# A nanobody against a bacterial ABC transporter

The nanobody covers a short helix of the transporter, the loop leading into it and the edges of nearby strands. It is a mixed surface, with charged side chains right beside hydrophobic ones. Every structure and outcome here is computed, and nothing is measured.

Target sequence: MTNESHEYQVVLEFHGDDAENFDRVIALEMKLEVELLSGEVDGHDVGGGIVNIFIDTRDPKRCFEEAMQIINDMEPKPVEAGYRDFEDEDYIRLLPANDLTPFELK

Starting nanobody: QVQLQESGGGLVQAGGSLRVSCAASGRTFTIDAEAWFRQAPGKEREFLAAMMFLLNPVYGDSVRGRFTISRDYAKNSVDLQLDGLRPEDTAVYYCAAYSEDYDDISEEDADYWGQGTQVTVSS

A model of the two together, with the target as the first chain:
Amino acid sequence: MTNESHEYQVVLEFHGDDAENFDRVIALEMKLEVELLSGEVDGHDVGGGIVNIFIDTRDPKRCFEEAMQIINDMEPKPVEAGYRDFEDEDYIRLLPANDLTPFELK
Amino acid sequence: QVQLQESGGGLVQAGGSLRVSCAASGRTFTIDAEAWFRQAPGKEREFLAAMMFLLNPVYGDSVRGRFTISRDYAKNSVDLQLDGLRPEDTAVYYCAAYSEDYDDISEEDADYWGQGTQVTVSS
């Protein structure tokens, strides 16, 4: 059997340009860390007015679906999202769904 | 390389409820939609409900309001809750899956099928 056990990274990108919005994104991260079943939160980074949440998973599409359901009633929403195979440098876009351009980590 | 396995069928009295589950294994990240169909003897396979990536679920007209499709993320299964069952709901229930280049949720566009689970509703 071929070993195609890929580890994927999902990235949720948020605006984090003031302290209140940053605190709300961290609350989202904490909820995901407790409730997410299809992946594991790896952490966040901050820079240039952006907060990224990183999630490790075996199934990035299911993991993204679950993540969005978990945070559905919270603010803020991600402004962009993408995923990649850890063996690949390029991200595939998840959000916005109608944007055909590649996701780029900021 | 996706395998689908239905479970949860059985015998139930009219007015009762049953949950059928479709467990997916293999390269499931390649799948963008899952659907439930059913087929009674001598009848065409009938669409019941679908879950599509990043879209709201859709339902066939005959089951709207009685059946509910959902995903169990721990088990990686797509479940169909069957409420208000009637003898006319007696059929084999099939799970189907569609890869990302699907055109619509139709019998002929499905890439993978399970073997089906029998639901029998007695009066």

Numbering runs sequentially along each chain rather than by an antibody scheme. At the start, the binder's CDR1 meets target Y8 and the stretch from D59 to R62, while CDR2 lies against the helix around F64. Framework residues R71 and Y73 also reach the helix. Each variant is built on the best design so far, the incumbent.

## R to Y at position 27, T to V at 28, D to Q at 32, F to L at 53

The predicted effect is a large loss of binding, with no reliable placement on the target. Binder R27 only grazes target E4, but T28 hydrogen-bonds to D59, D32 forms a salt bridge with K61, and F53 rests against K61, F64, E65 and L94. With so much changed, no single mutation can be blamed.

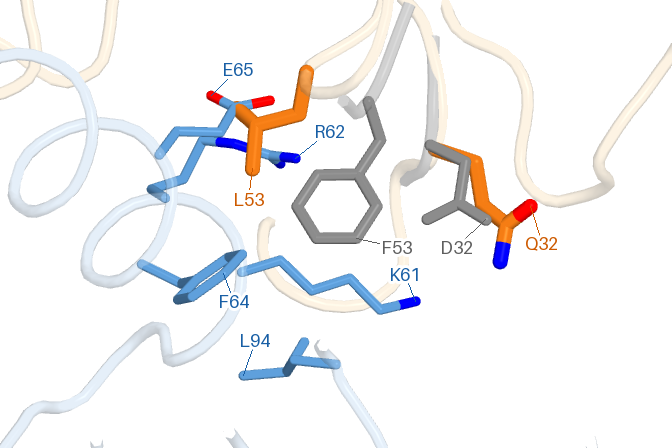
F to L at 53 and D to Q at 32, laid onto the earlier pose near target K61, F64 and E65, with old side chains gray, new ones orange and target residues blue. Only one of the repeated predictions is pictured each time, with dashes for its possible hydrogen bonds; the discussion ignores those that don't recur across predictions.

## F to Y at position 53, L to T at 54

This variant performs far worse than the incumbent in the prediction, and its position is unresolved. Both original residues touch target F64, so adding hydroxyl groups may spoil a hydrophobic contact.

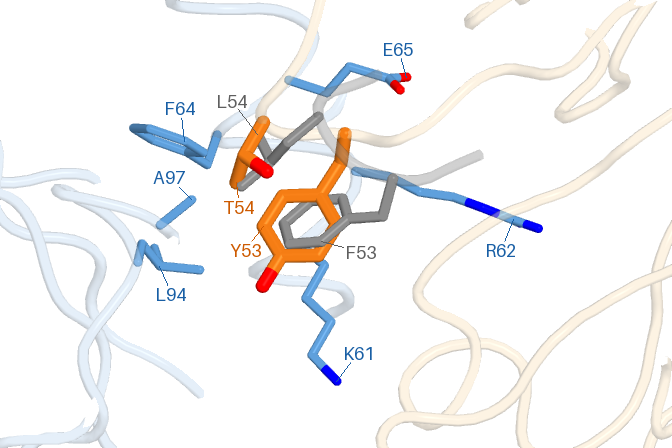
F to Y at 53 and L to T at 54, near target F64 and L94.

## F to V at position 29, F to W at 53

Versus the incumbent, this is predicted to be a much weaker binder, with no dependable complex. Valine may fall short of target Y8 and P60, which binder F29 covers, or tryptophan may crowd the helix.

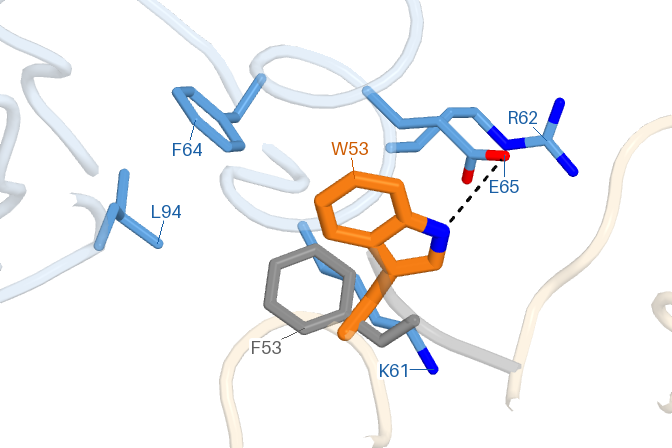
F to W at 53, near target K61, F64 and E65.

## T to S at position 28, F to Y at 29

The computed call is weakened binding. Binder S28 only brushes target D59 and R62, without threonine's hydrogen bond, and Y29 keeps Y8 but loses P60. Framework Y73 also drops its hydrogen bond to target E65, so two conservative changes seem to unsettle more than their own loop.

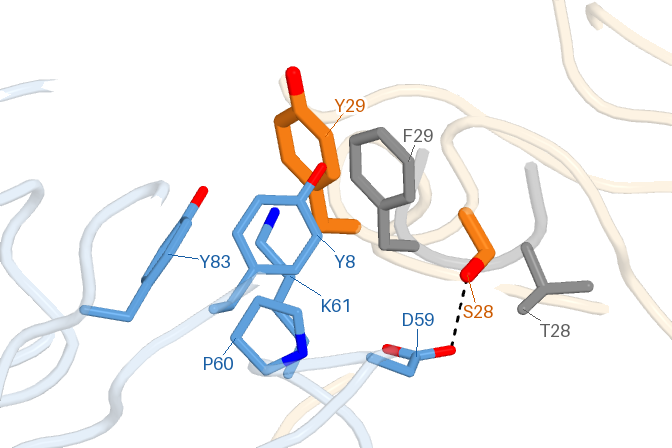
F to Y at 29 and T to S at 28, near target Y8, D59 and P60.

## R to E at position 27, L to T at 54

These mutations yield a binder expected to grip far less firmly than the incumbent, and it cannot be placed with confidence. Threonine at 54 is again a suspect beside target F64, though the charge reversal near target E4 could contribute.

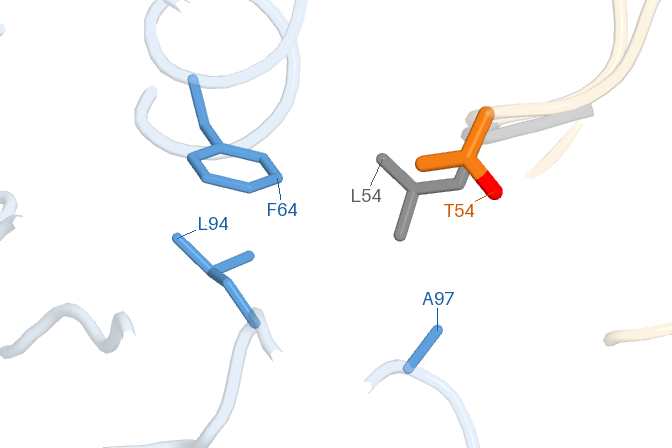
L to T at 54, near target F64, L94 and A97.

## L to G at position 55, D to E at 104

The modelled effect is to reduce binding. Neither position touches the target consistently, before or after. Yet target E65 trades contact with binder F53 for L54, and binder E100 loses a salt bridge to K61. Glycine may loosen CDR2.

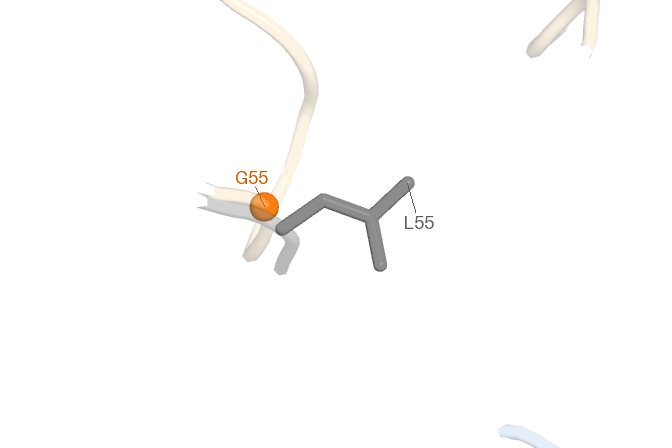
L to G at 55, with no target residue close enough to draw.

## I to L at position 31, A to I at 33, F to W at 53, D to P at 103

Against the target, this variant is predicted to fare far worse than the incumbent, with no credible docking. Binder I31 hydrogen-bonds to target R62 through its backbone, while A33 and D103 make no lasting contact. Tryptophan at 53 recurs as a suspect, but is not isolated.

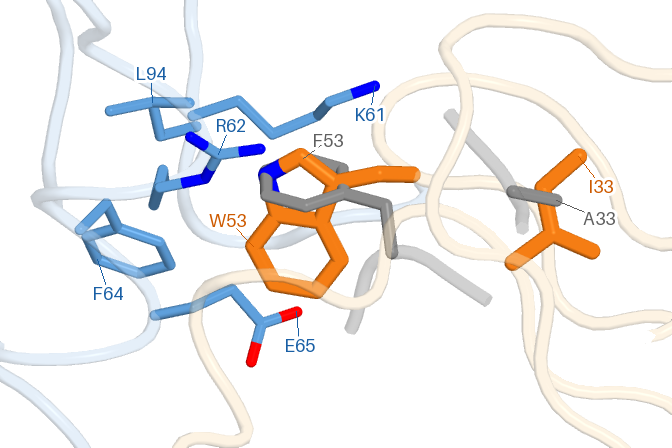
F to W at 53 and A to I at 33, near target K61, F64 and E65.

## R to F at position 27, F to L at 53

This is probably a much weaker binder than the incumbent, since the prediction finds no convincing arrangement. Binder R27 contributes little contact, so the likelier cause is losing the flat ring between target K61 and F64.

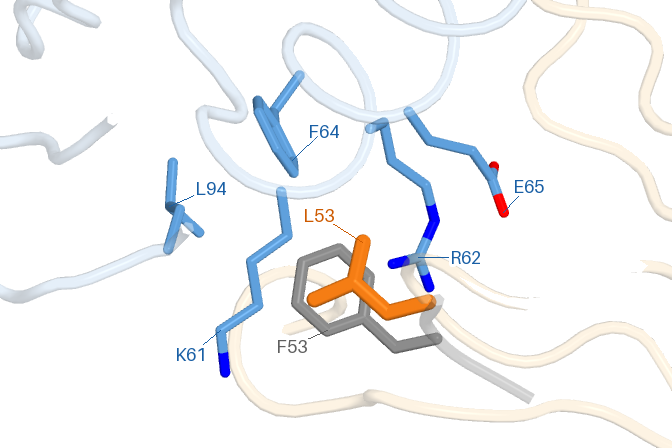
F to L at 53, near target K61, F64 and L94.

## F to E at position 29, S to D at 106

The computed call is improved binding. Binder E29 still lies against target Y8 and exchanges P60 for D59, while position 106 stays out of contact. CDR1 engages more widely: R27 reaches target H6, T28 gains a backbone hydrogen bond to R62, and D32 nestles against K61. Position 29 apparently needs no ring, although the two mutations cannot be separated. Both carry forward.

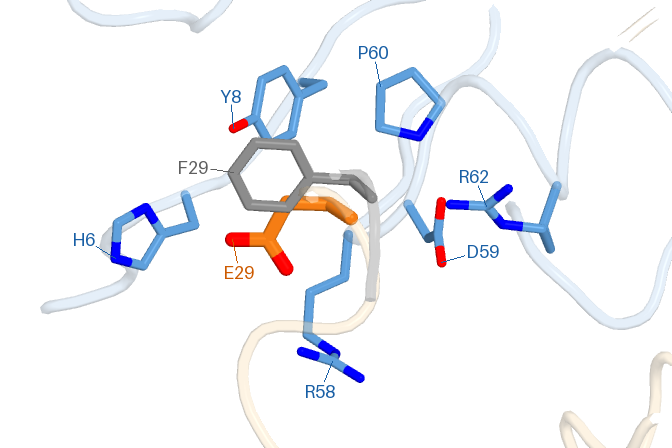
F to E at 29, near target Y8, R58 and D59.

## M to L at position 52, L to P at 54, L to A at 55, D to P at 101

The resulting binder is expected to grip more firmly than the incumbent. Binder P54 keeps the contact with target F64, and A55 now touches E65 and hydrogen-bonds to it through the backbone. Proline may hold CDR2 in a suitable shape. Positions 52 and 101 remain off the interface.

There are costs: the new contacts of binder T28 and D32 disappear, as does the hydrogen bond from Y73 to target Q69. All four mutations are kept.

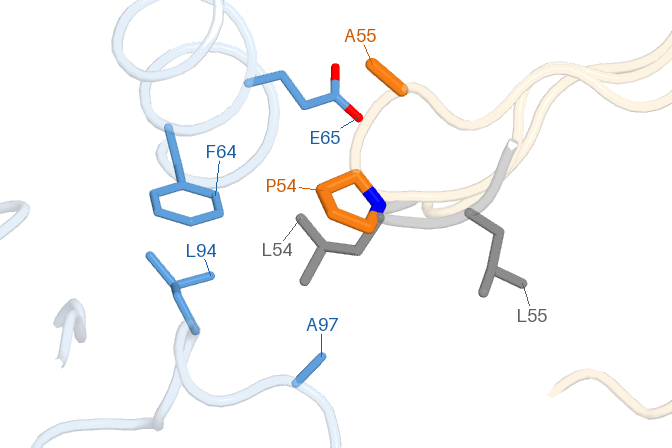
L to P at 54 and L to A at 55, near target F64 and E65.

## R to P at position 27, I to M at 31, F to M at 53, P to N at 54

The predicted effect is a steep drop in binding. Binder M53 retains only target K61, N54 leaves F64 for A97, and A55 lets go of E65. In CDR1, P27 loses target H6 and E29 loses Y8, though M31 keeps its backbone bond. New contacts, including a salt bridge from binder E34 to target R62, apparently cannot replace the hold of CDR2.

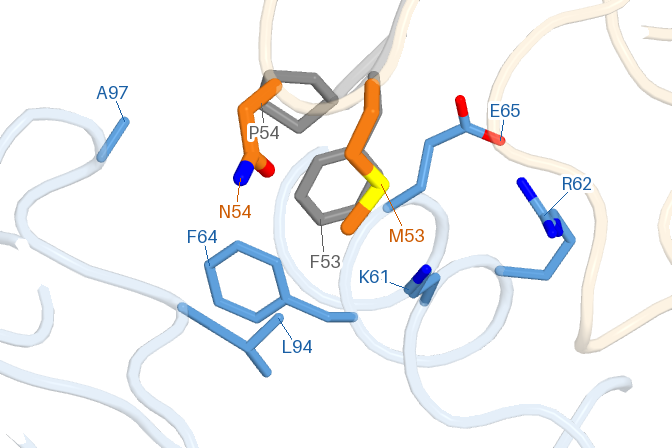
F to M at 53 and P to N at 54, near target K61, F64 and A97.

## D to E at position 32, A to G at 55

This variant performs worse than the incumbent in the model. Binder E32 preserves the salt bridge to target K61, and T28 regains its backbone bond to R62. G55 still hydrogen-bonds to target E65 but no longer fits against it, suggesting that alanine's methyl group is useful.

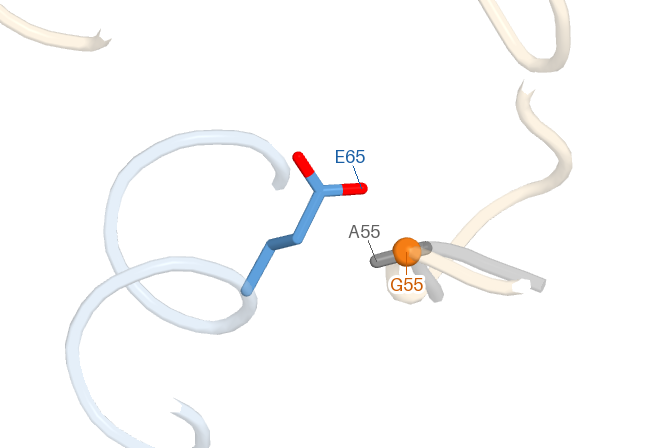
A to G at 55, beside target E65.

## T to S at position 28, F to D at 53, P to E at 54, E to R at 100

Versus the incumbent, this is predicted to be far weaker, with no trustworthy binding geometry. Two carboxylates replace the residues covering target F64, probably a poor match so close to E65. Binder T28's bond to target D59 is also at stake, whereas E100 has no persistent contact by this stage.

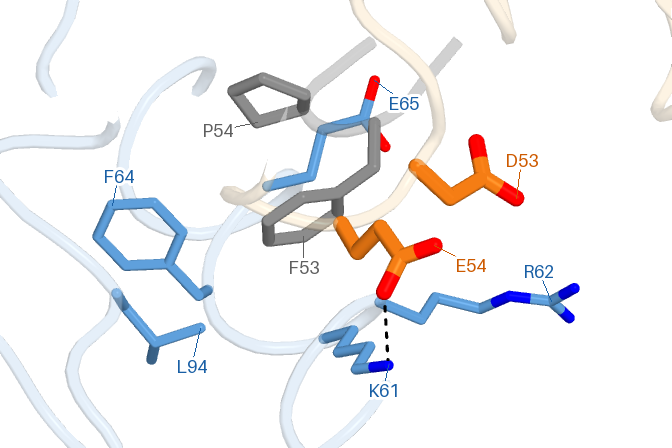
F to D at 53 and P to E at 54, near target F64 and E65.

## E to R at position 29, E to P at 100

The computed call is weakened binding. Binder R29 keeps target Y8 but moves from D59 to P60, and position 100 stays clear of the target. A positive charge near target R58 may be unwelcome, though the proline could also matter.

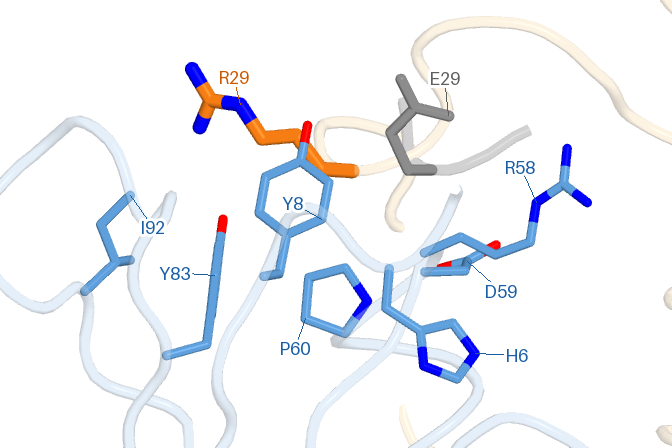
E to R at 29, near target Y8, R58 and P60.

## E to Q at position 29, F to L at 53

This pair yields a binder expected to grip much less firmly than the incumbent. Binder Q29 keeps glutamate's contacts. L53, however, gives up target F64 and L94 while picking up R62, and P54 loses F64 too. Gains at binder E34, R71 and Y73 do not compensate, which points to the uncovered hydrophobic patch.

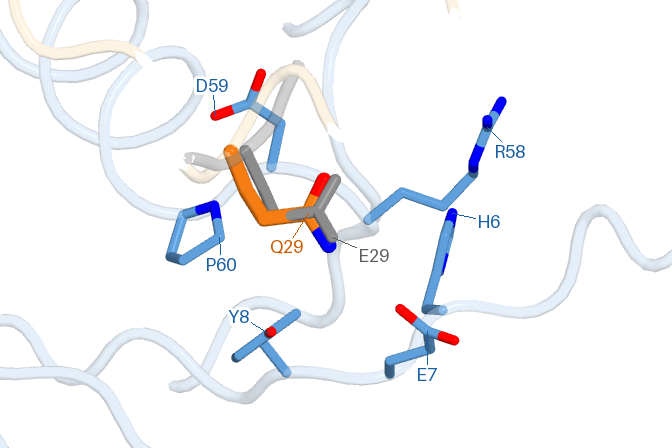
E to Q at 29, near target Y8, R58 and D59.

## I to V at position 31, F to Y at 53

The modelled effect is to reduce binding. Binder V31 preserves the backbone bond to target R62, and Y73 recovers its bond to Q69. But Y53 touches only K61, and P54 comes away from F64. Even an added hydroxyl seems to keep the ring from seating.

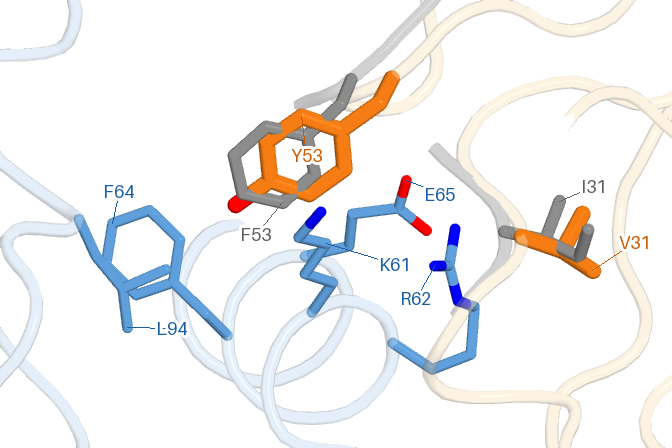
F to Y at 53 and I to V at 31, near target K61, R62 and F64.

## T to F at position 28, Y to L at 102

Against the target, this variant is predicted to perform better than the incumbent. Binder F28 exchanges the hydrogen bond to target D59 for contact with both R58 and D59, and Y73 again bonds to Q69. An aromatic ring can lie well along an arginine, which may explain the gain, although the off-interface change at 102 comes with it. Both mutations stay.

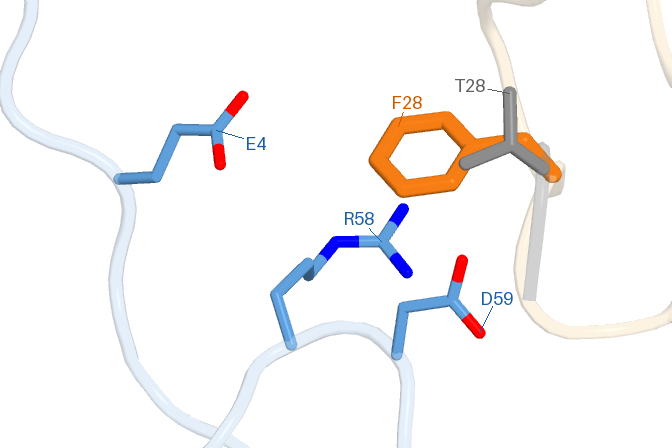
T to F at 28, near target R58 and D59.

## What this target wants

That last variant is the best overall, with a confidently modelled interface and predicted binding far better than the start. It carries F28, E29, L52, P54, A55, P101, L102 and D106.

Final nanobody: QVQLQESGGGLVQAGGSLRVSCAASGRFETIDAEAWFRQAPGKEREFLAAMLFPANPVYGDSVRGRFTISRDYAKNSVDLQLDGLRPEDTAVYYCAAYSEPLDDIDEEDADYWGQGTQVTVSS

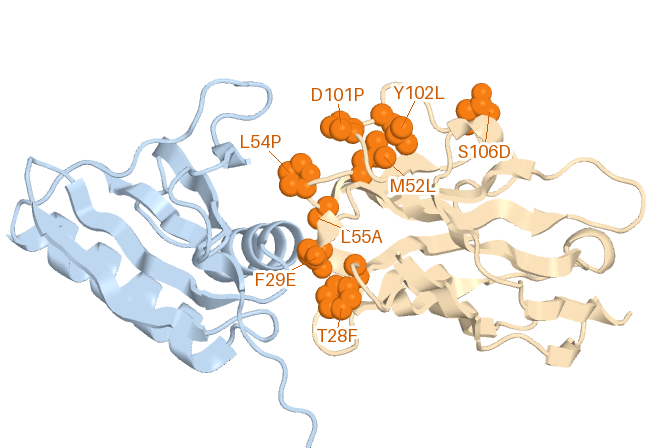
The final complex, target pale blue and binder pale orange, with side chains that differ from the start as orange spheres.

Above all, the predictions favor phenylalanine at binder position 53, against target K61, F64, E65 and L94. Every variant replacing it loses, though each also carries other mutations. Beside it they favor a nonpolar residue such as proline at 54 over F64, and alanine at 55 against E65.

In CDR1 they favor a ring at 28 and an acid at 29. In the final model both meet target R58, and E29 forms a salt bridge with it despite lying near E7. The backbones of binder G26 and I31 bond to target R58 and R62 respectively, and D32 pairs with K61. The framework counts too: binder R71 forms a salt bridge with target E65 despite the nearby R62, and Y73 lies along the helix, bonding to E65 and Q69.

The predictions discourage polar or charged residues at 53 and 54, glycine at 55 and, more tentatively, a positive charge at 29. New polar contacts elsewhere do not rescue any variant that uncovers target F64.